Biochemist: The target is a YopX protein domain-containing protein from Bacillota: MRMKTGKYYIGDPCYVVEDQNDWIKLLEDTNYFENKNQSYKGQPIYCGGTAYGDGCYESNKGKCYGVDAGLLGIMPVEVIDIPETEAEFLGSIETFDKDFDVEIGKGLFIFGDIIIDTRE

The starting binder is a nanobody, numbered sequentially rather than by an antibody scheme: QVQLVESGGGLVQAGGSLRLSCVVSGSVSRIIIMGWYRQAPGKQRELVAAITDKDATKYVDSVKGRFTISKDNAKKTVYLQMNSLKPEDTADYFCNLDYDDGGWEDVWGQGTQVTVSS

Structure prediction before any mutation:
Amino acid sequence: MRMKTGKYYIGDPCYVVEDQNDWIKLLEDTNYFENKNQSYKGQPIYCGGTAYGDGCYESNKGKCYGVDAGLLGIMPVEVIDIPETEAEFLGSIETFDKDFDVEIGKGLFIFGDIIIDTRE
Amino acid sequence: QVQLVESGGGLVQAGGSLRLSCVVSGSVSRIIIMGWYRQAPGKQRELVAAITDKDATKYVDSVKGRFTISKDNAKKTVYLQMNSLKPEDTADYFCNLDYDDGGWEDVWGQGTQVTVSS
Repeated sequence: MRMKTGKYYIGDPCYVVEDQNDWIKLLEDTNYFENKNQSYKGQPIYCGGTAYGDGCYESNKGKCYGVDAGLLGIMPVEVIDIPETEAEFLGSIETFDKDFDVEIGKGLFIFGDIIIDTRE
Repeated sequence: QVQLVESGGGLVQAGGSLRLSCVVSGSVSRIIIMGWYRQAPGKQRELVAAITDKDATKYVDSVKGRFTISKDNAKKTVYLQMNSLKPEDTADYFCNLDYDDGGWEDVWGQGTQVTVSS
């Protein structure tokens, strides 16, 4: 999946989608994040399940990502329901200066040059 | 059918070096990531190093600065250069490929043994 240059939240989407009705609708619209094309508030997102559910998963950049819904993903900061300063504590806020590729499958998460392998 | 063929394992003394190779045979539509994993007796398999098609890399902490993953796209080959080997590096080393062929697929090699003597 090709993502546009911009500023993104990387982490568990459950931390940044606050309204329960919005969360239920997101799950339904994405087929529990099984769909290849995902969107939230009119913007492309991409989320998927971790190999072992909840935990803390380290990226190749040395950051640890806490997971409480068994999910990790990428969302434009424009669509998250909490301030970036709170979101940065729950995941990371990343700026991509060029368009980049996102690959998610089988517990592997690749966001441009960021790799989170939850299968280890 | 996609297959992985590892080579380069063997017996080496501590402080020595080895280079592992993994050749992808068969037709592959799009490579996502290739990597090396290892499994010592009685332990779970662990990631050692991985490289994406865009050359992003990941290493387990215990090998950082000693091991280097690289690829040659023309030869459809991934390499693991292993320097400053330690007895705790003794394991079976497995190549893994994740690829997209109308869906996310993965395949494993049969492994190559690395034994580091003290």

Where do they meet?

Structural biologist: On target strands and loops, where hydrophobic L108, I110 and I115 lie among charged E103, K106 and R119. All three of the binder's CDR loops contribute, as does some framework. Nothing here is measured; the structures and the effects on binding are all computed.

Biochemist: The first trial combines R30->D and W104->Q. Is this a poorer binder than the start?

Structural biologist: Yes, it is predicted to be far poorer. In CDR1, R30 forms a salt bridge with target E103, while W104 in CDR3 lies against target E103 through K106 and L108. The variant cannot be placed reliably. Charge repulsion and loss of the broad ring are both plausible causes.

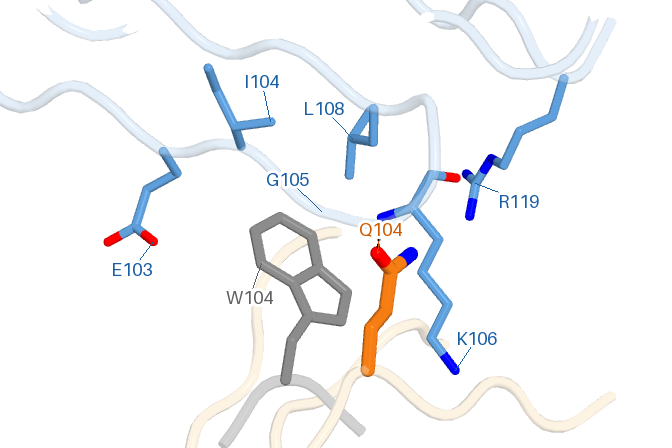
W104->Q, with the old side chain gray, the new one orange, and target residues including G105, K106 and L108 blue. Each close-up shows one of several predicted models, with close polar atoms joined by dashes; the text counts only contacts that most of the models share.

Biochemist: Would I33->F with W104->Y compromise the hold on the target?

Structural biologist: Yes, a weaker hold is predicted. I33 in CDR1 sits against target L108, I110 and I115. Phenylalanine might crowd that patch, and tyrosine might cover less than tryptophan, but there is no dependable pose to tell us.

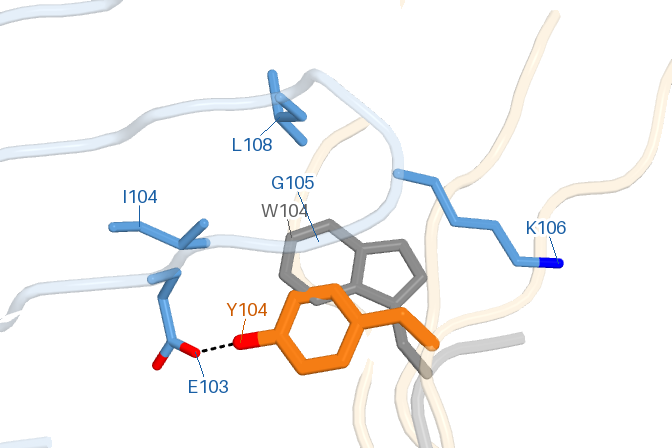
W104->Y beside target E103 through K106 and L108.

Biochemist: What do A56->G, N96->H and D106->V do to affinity?

Structural biologist: They leave predicted affinity about the same. A56 in CDR2 rests on target D113 and I115, whereas glycine only grazes I115. In CDR3, either residue at 96 just brushes target R119, and V106 trades a salt bridge with target K106 for packing. Binder I33 also loses target I110 and I115. The start remains the working design.

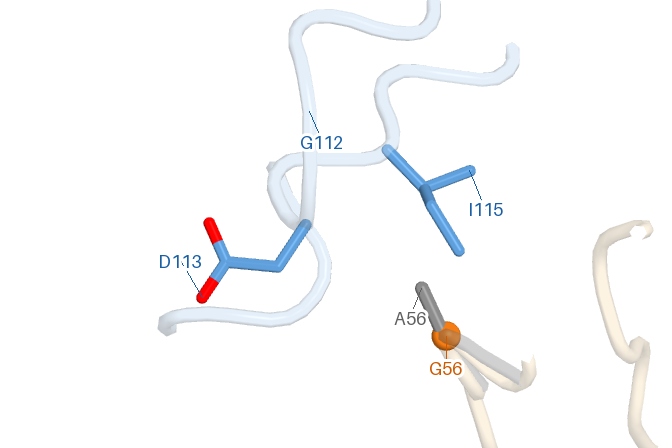
A56->G beside target G112, D113 and I115.

Biochemist: How does K58->L compare with the working design in affinity?

Structural biologist: It is predicted to outperform it, and becomes the working design. This CDR2 lysine hydrogen-bonds to the backbone of target E58 and lies against target N60 and I115. Leucine keeps the packing without that bond, and binder Y37 loses its bond to target D117. An uncharged side chain probably suits the neighbouring isoleucine better.

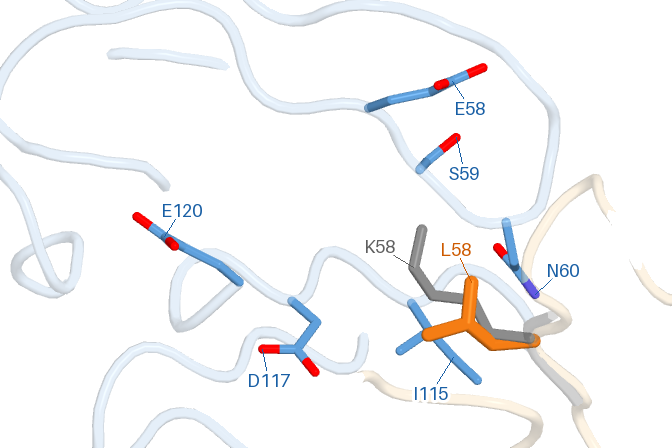
K58->L beside target E58, N60 and I115.

Biochemist: How would you characterise the impact of D98->W on the bound state?

Structural biologist: The modelled bound state is greatly destabilised. D98 in CDR3, initially salt-bridged to target R119, only just reaches it in the working design. Tryptophan yields no trustworthy pose; it may be too bulky, and it removes a negative charge near the arginine.

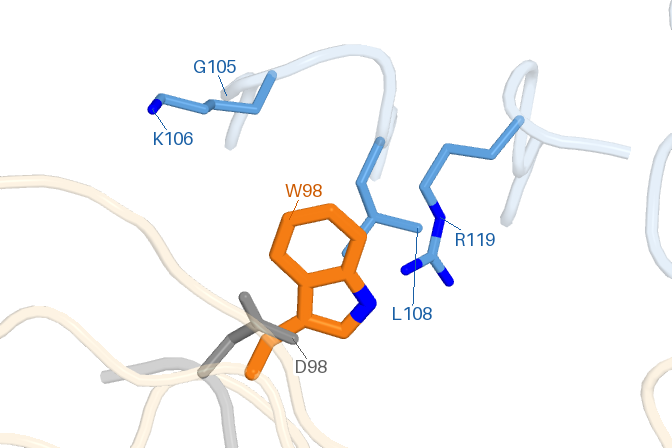
D98->W beside target K106, L108 and R119.

Biochemist: Is the D106->E variant a poorer binder?

Structural biologist: No, it is predicted to be about equivalent, and is not kept. The longer acid makes its salt bridge with target R119 instead of target K106, apparently an even exchange.

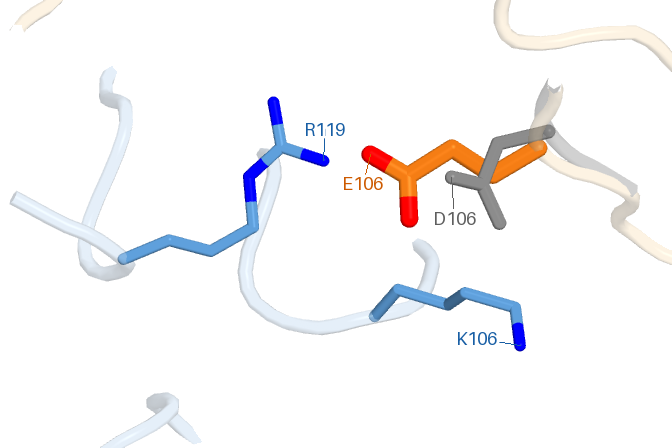
D106->E beside target K106 and R119.

Biochemist: Would R30->K, I31->V and D98->E together compromise the hold?

Structural biologist: Unlikely; it is expected to tighten greatly, and all three enter the working design. K30 preserves the salt bridge with target E103, and binder position 31 has no stable contact before or after. E98 forms a salt bridge with target R119, while framework Y37 loses its hydrogen bond to that arginine. Glutamate's extra reach is an attractive explanation, though this trial does not isolate it.

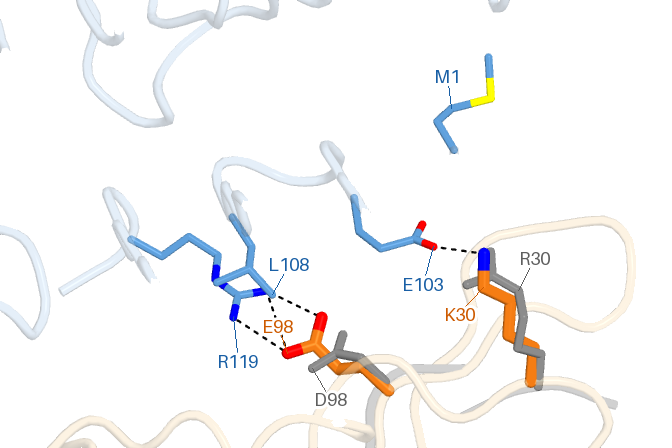
R30->K and D98->E with target M1, E103, L108 and R119.

Biochemist: What do I33->V, T52->L and W104->Y do to affinity?

Structural biologist: They sharply reduce predicted affinity. Beforehand, I33 touches target L108, T52 in CDR2 rests on target I110 and I115, and W104 covers the stretch around target G105. All three packing sites change shape at once, and without a credible pose I cannot divide the blame.

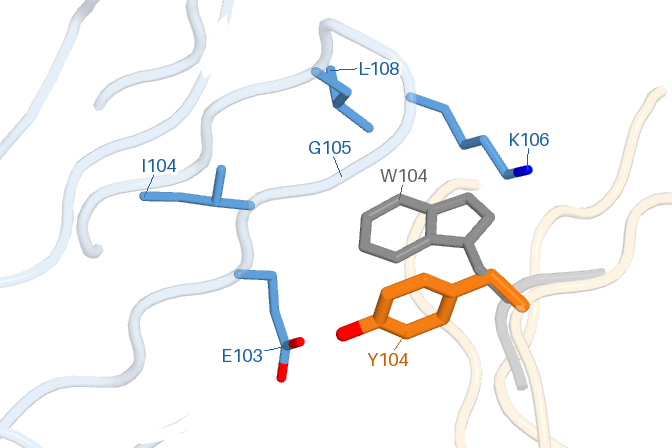
W104->Y, overlaid on the earlier design's pose, beside target E103 through K106 and L108.

Biochemist: How does T52->I with E98->D compare with the working design?

Structural biologist: Its predicted affinity falls far short, and its placement is uncertain. Shortening the acid may break the bridge to target R119. Earlier designs dock with D98, however, so isoleucine crowding target I110 and I115 could also contribute.

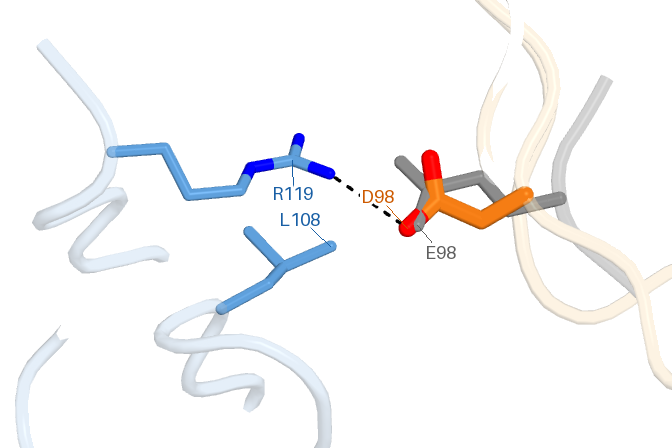
E98->D beside target L108 and R119.

Biochemist: How does I33->L affect the bound state?

Structural biologist: Its computed stability is essentially unaltered. Leucine has the same size and hydrophobic character, and meets target L108 as isoleucine does. The working design keeps I33.

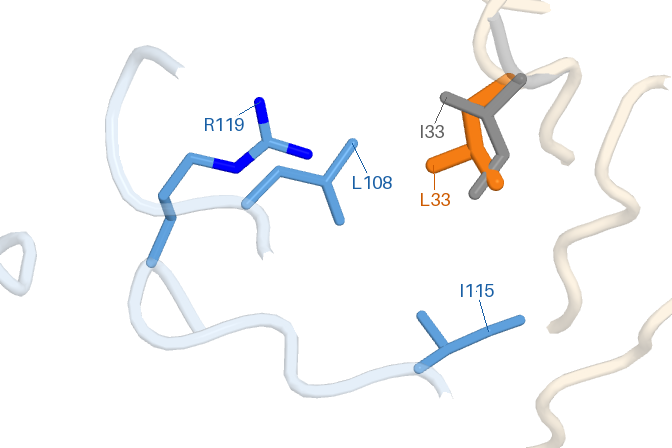
I33->L beside target L108, I115 and R119.

Biochemist: Do I32->V, I33->L and W104->Y make a poorer binder?

Structural biologist: Yes, a much poorer one in the prediction, and the pose shifts. V32 still meets target E103 and L33 still meets target L108, but of tryptophan's broad footprint, Y104 retains only target G105. Since I33->L alone is neutral, I suspect the smaller ring, without excluding I32->V.

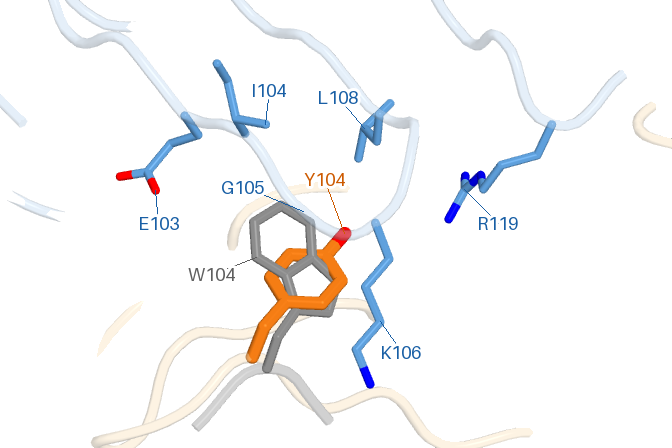
W104->Y with target E103 through K106, L108 and R119.

Biochemist: Would K30->Y compromise the hold?

Structural biologist: Unlikely; the predicted hold stays about the same, so K30 remains. Tyrosine replaces the salt bridge to target E103 with a hydrogen bond and packing, which seem to compensate. Framework L47 also loses a backbone hydrogen bond to target E120.

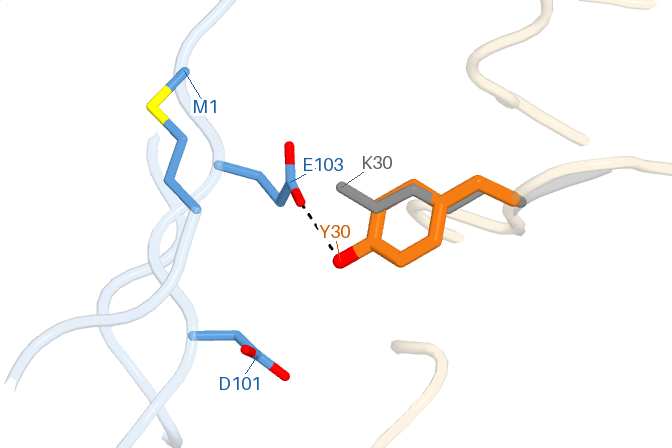
K30->Y beside target M1, D101 and E103.

Biochemist: What do K54->G and D100->M do to affinity?

Structural biologist: They raise predicted affinity, and both join the working design. K54 in CDR2 skims target D101, while glycine has no lasting contact; nor does either residue at CDR3 position 100. Direct contacts do not explain the gain. Elsewhere, binder L47 loses its backbone bond to target E120, and binder D61 is no longer close to target E58, which may ease repulsion.

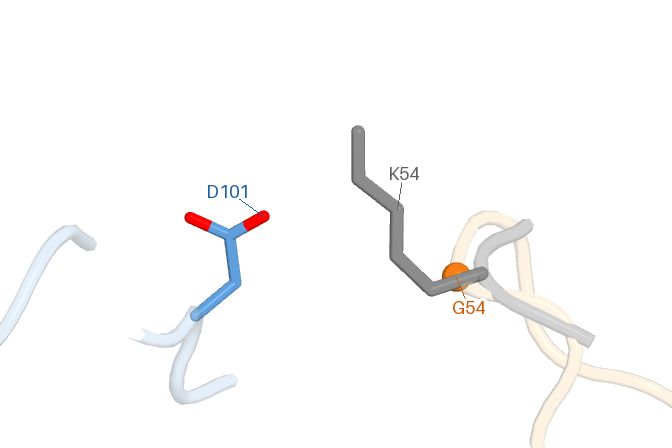
K54->G beside target D101.

Biochemist: How does T57->V compare with the working design?

Structural biologist: It matches it closely in predicted affinity and is not adopted. This CDR2 residue hydrogen-bonds to target N60 through its backbone, and valine does likewise, so the threonine hydroxyl appears dispensable.

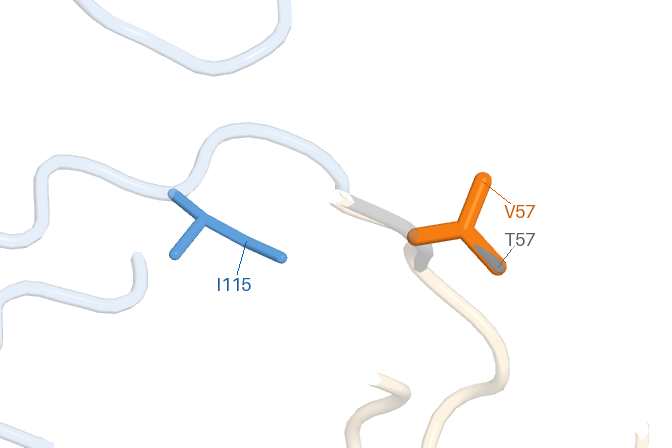
T57->V beside target I115.

Biochemist: What is the impact of I32->G on the bound state?

Structural biologist: The modelled complex is strongly destabilised, with no convincing pose. I32 only lightly touches target E103, L108 and I110 in the working design, so lost contacts hardly account for it. Glycine's flexibility may unsettle CDR1.

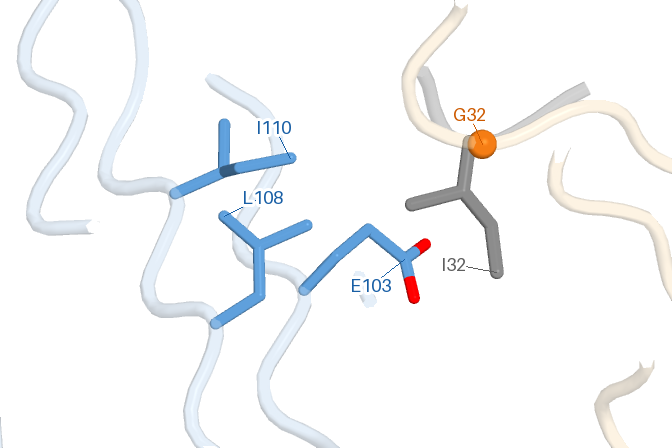
I32->G, overlaid on the earlier design's pose, beside target E103, L108 and I110.

Biochemist: Is the E98->M variant a poorer binder?

Structural biologist: Yes, it is predicted to be far poorer. Methionine gives up the salt bridge with target R119 and settles against target K106 and L108. Binder Y37 gains packing and a hydrogen bond with that arginine, binder I33 moves from target L108 to I110, and binder L47 leaves target E120. The new contacts apparently cannot replace the charge pair.

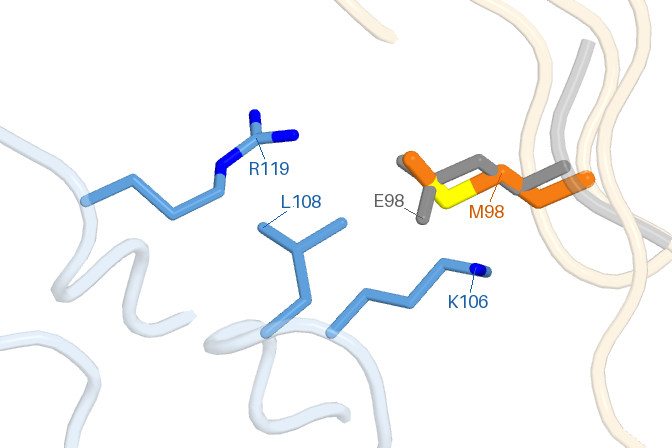
E98->M beside target K106, L108 and R119.

Biochemist: Which design is best overall?

Structural biologist: The one with the substitutions R30->K, I31->V, K54->G, K58->L, D98->E and D100->M. It is predicted to bind far better than the start, with a confidently modelled interface. Its sequence is: QVQLVESGGGLVQAGGSLRLSCVVSGSVSKVIIMGWYRQAPGKQRELVAAITDGDATLYVDSVKGRFTISKDNAKKTVYLQMNSLKPEDTADYFCNLEYMDGGWEDVWGQGTQVTVSS

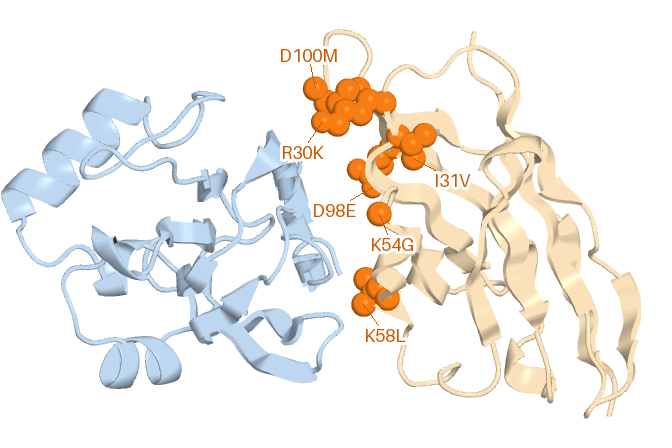
The whole final complex, with the target pale blue, the binder pale orange and side chains that differ from the start as orange spheres.

Biochemist: So what does this target want from a binder?

Structural biologist: The predictions favour hydrophobic packing flanked by polar partners. They favour glutamate at binder position 98, long enough to pair with target R119, and a partner for target E103 at position 30, where lysine and tyrosine perform alike. Binder L58, T52 and A56 cover target I115 and its surroundings, isoleucine or leucine at 33 meets target L108, and the backbone at 57 bonds to target N60. Binder W104 supplies a broad ring across target I104 through K106 and L108. G54 and M100 in the binder are favoured as a pair, for unclear reasons.

The predictions argue against hydrophobic replacements at 98 and glycine at 32. Every variant replacing binder W104 or T52 also fares worse, so both seem worth keeping, although those substitutions always come with others.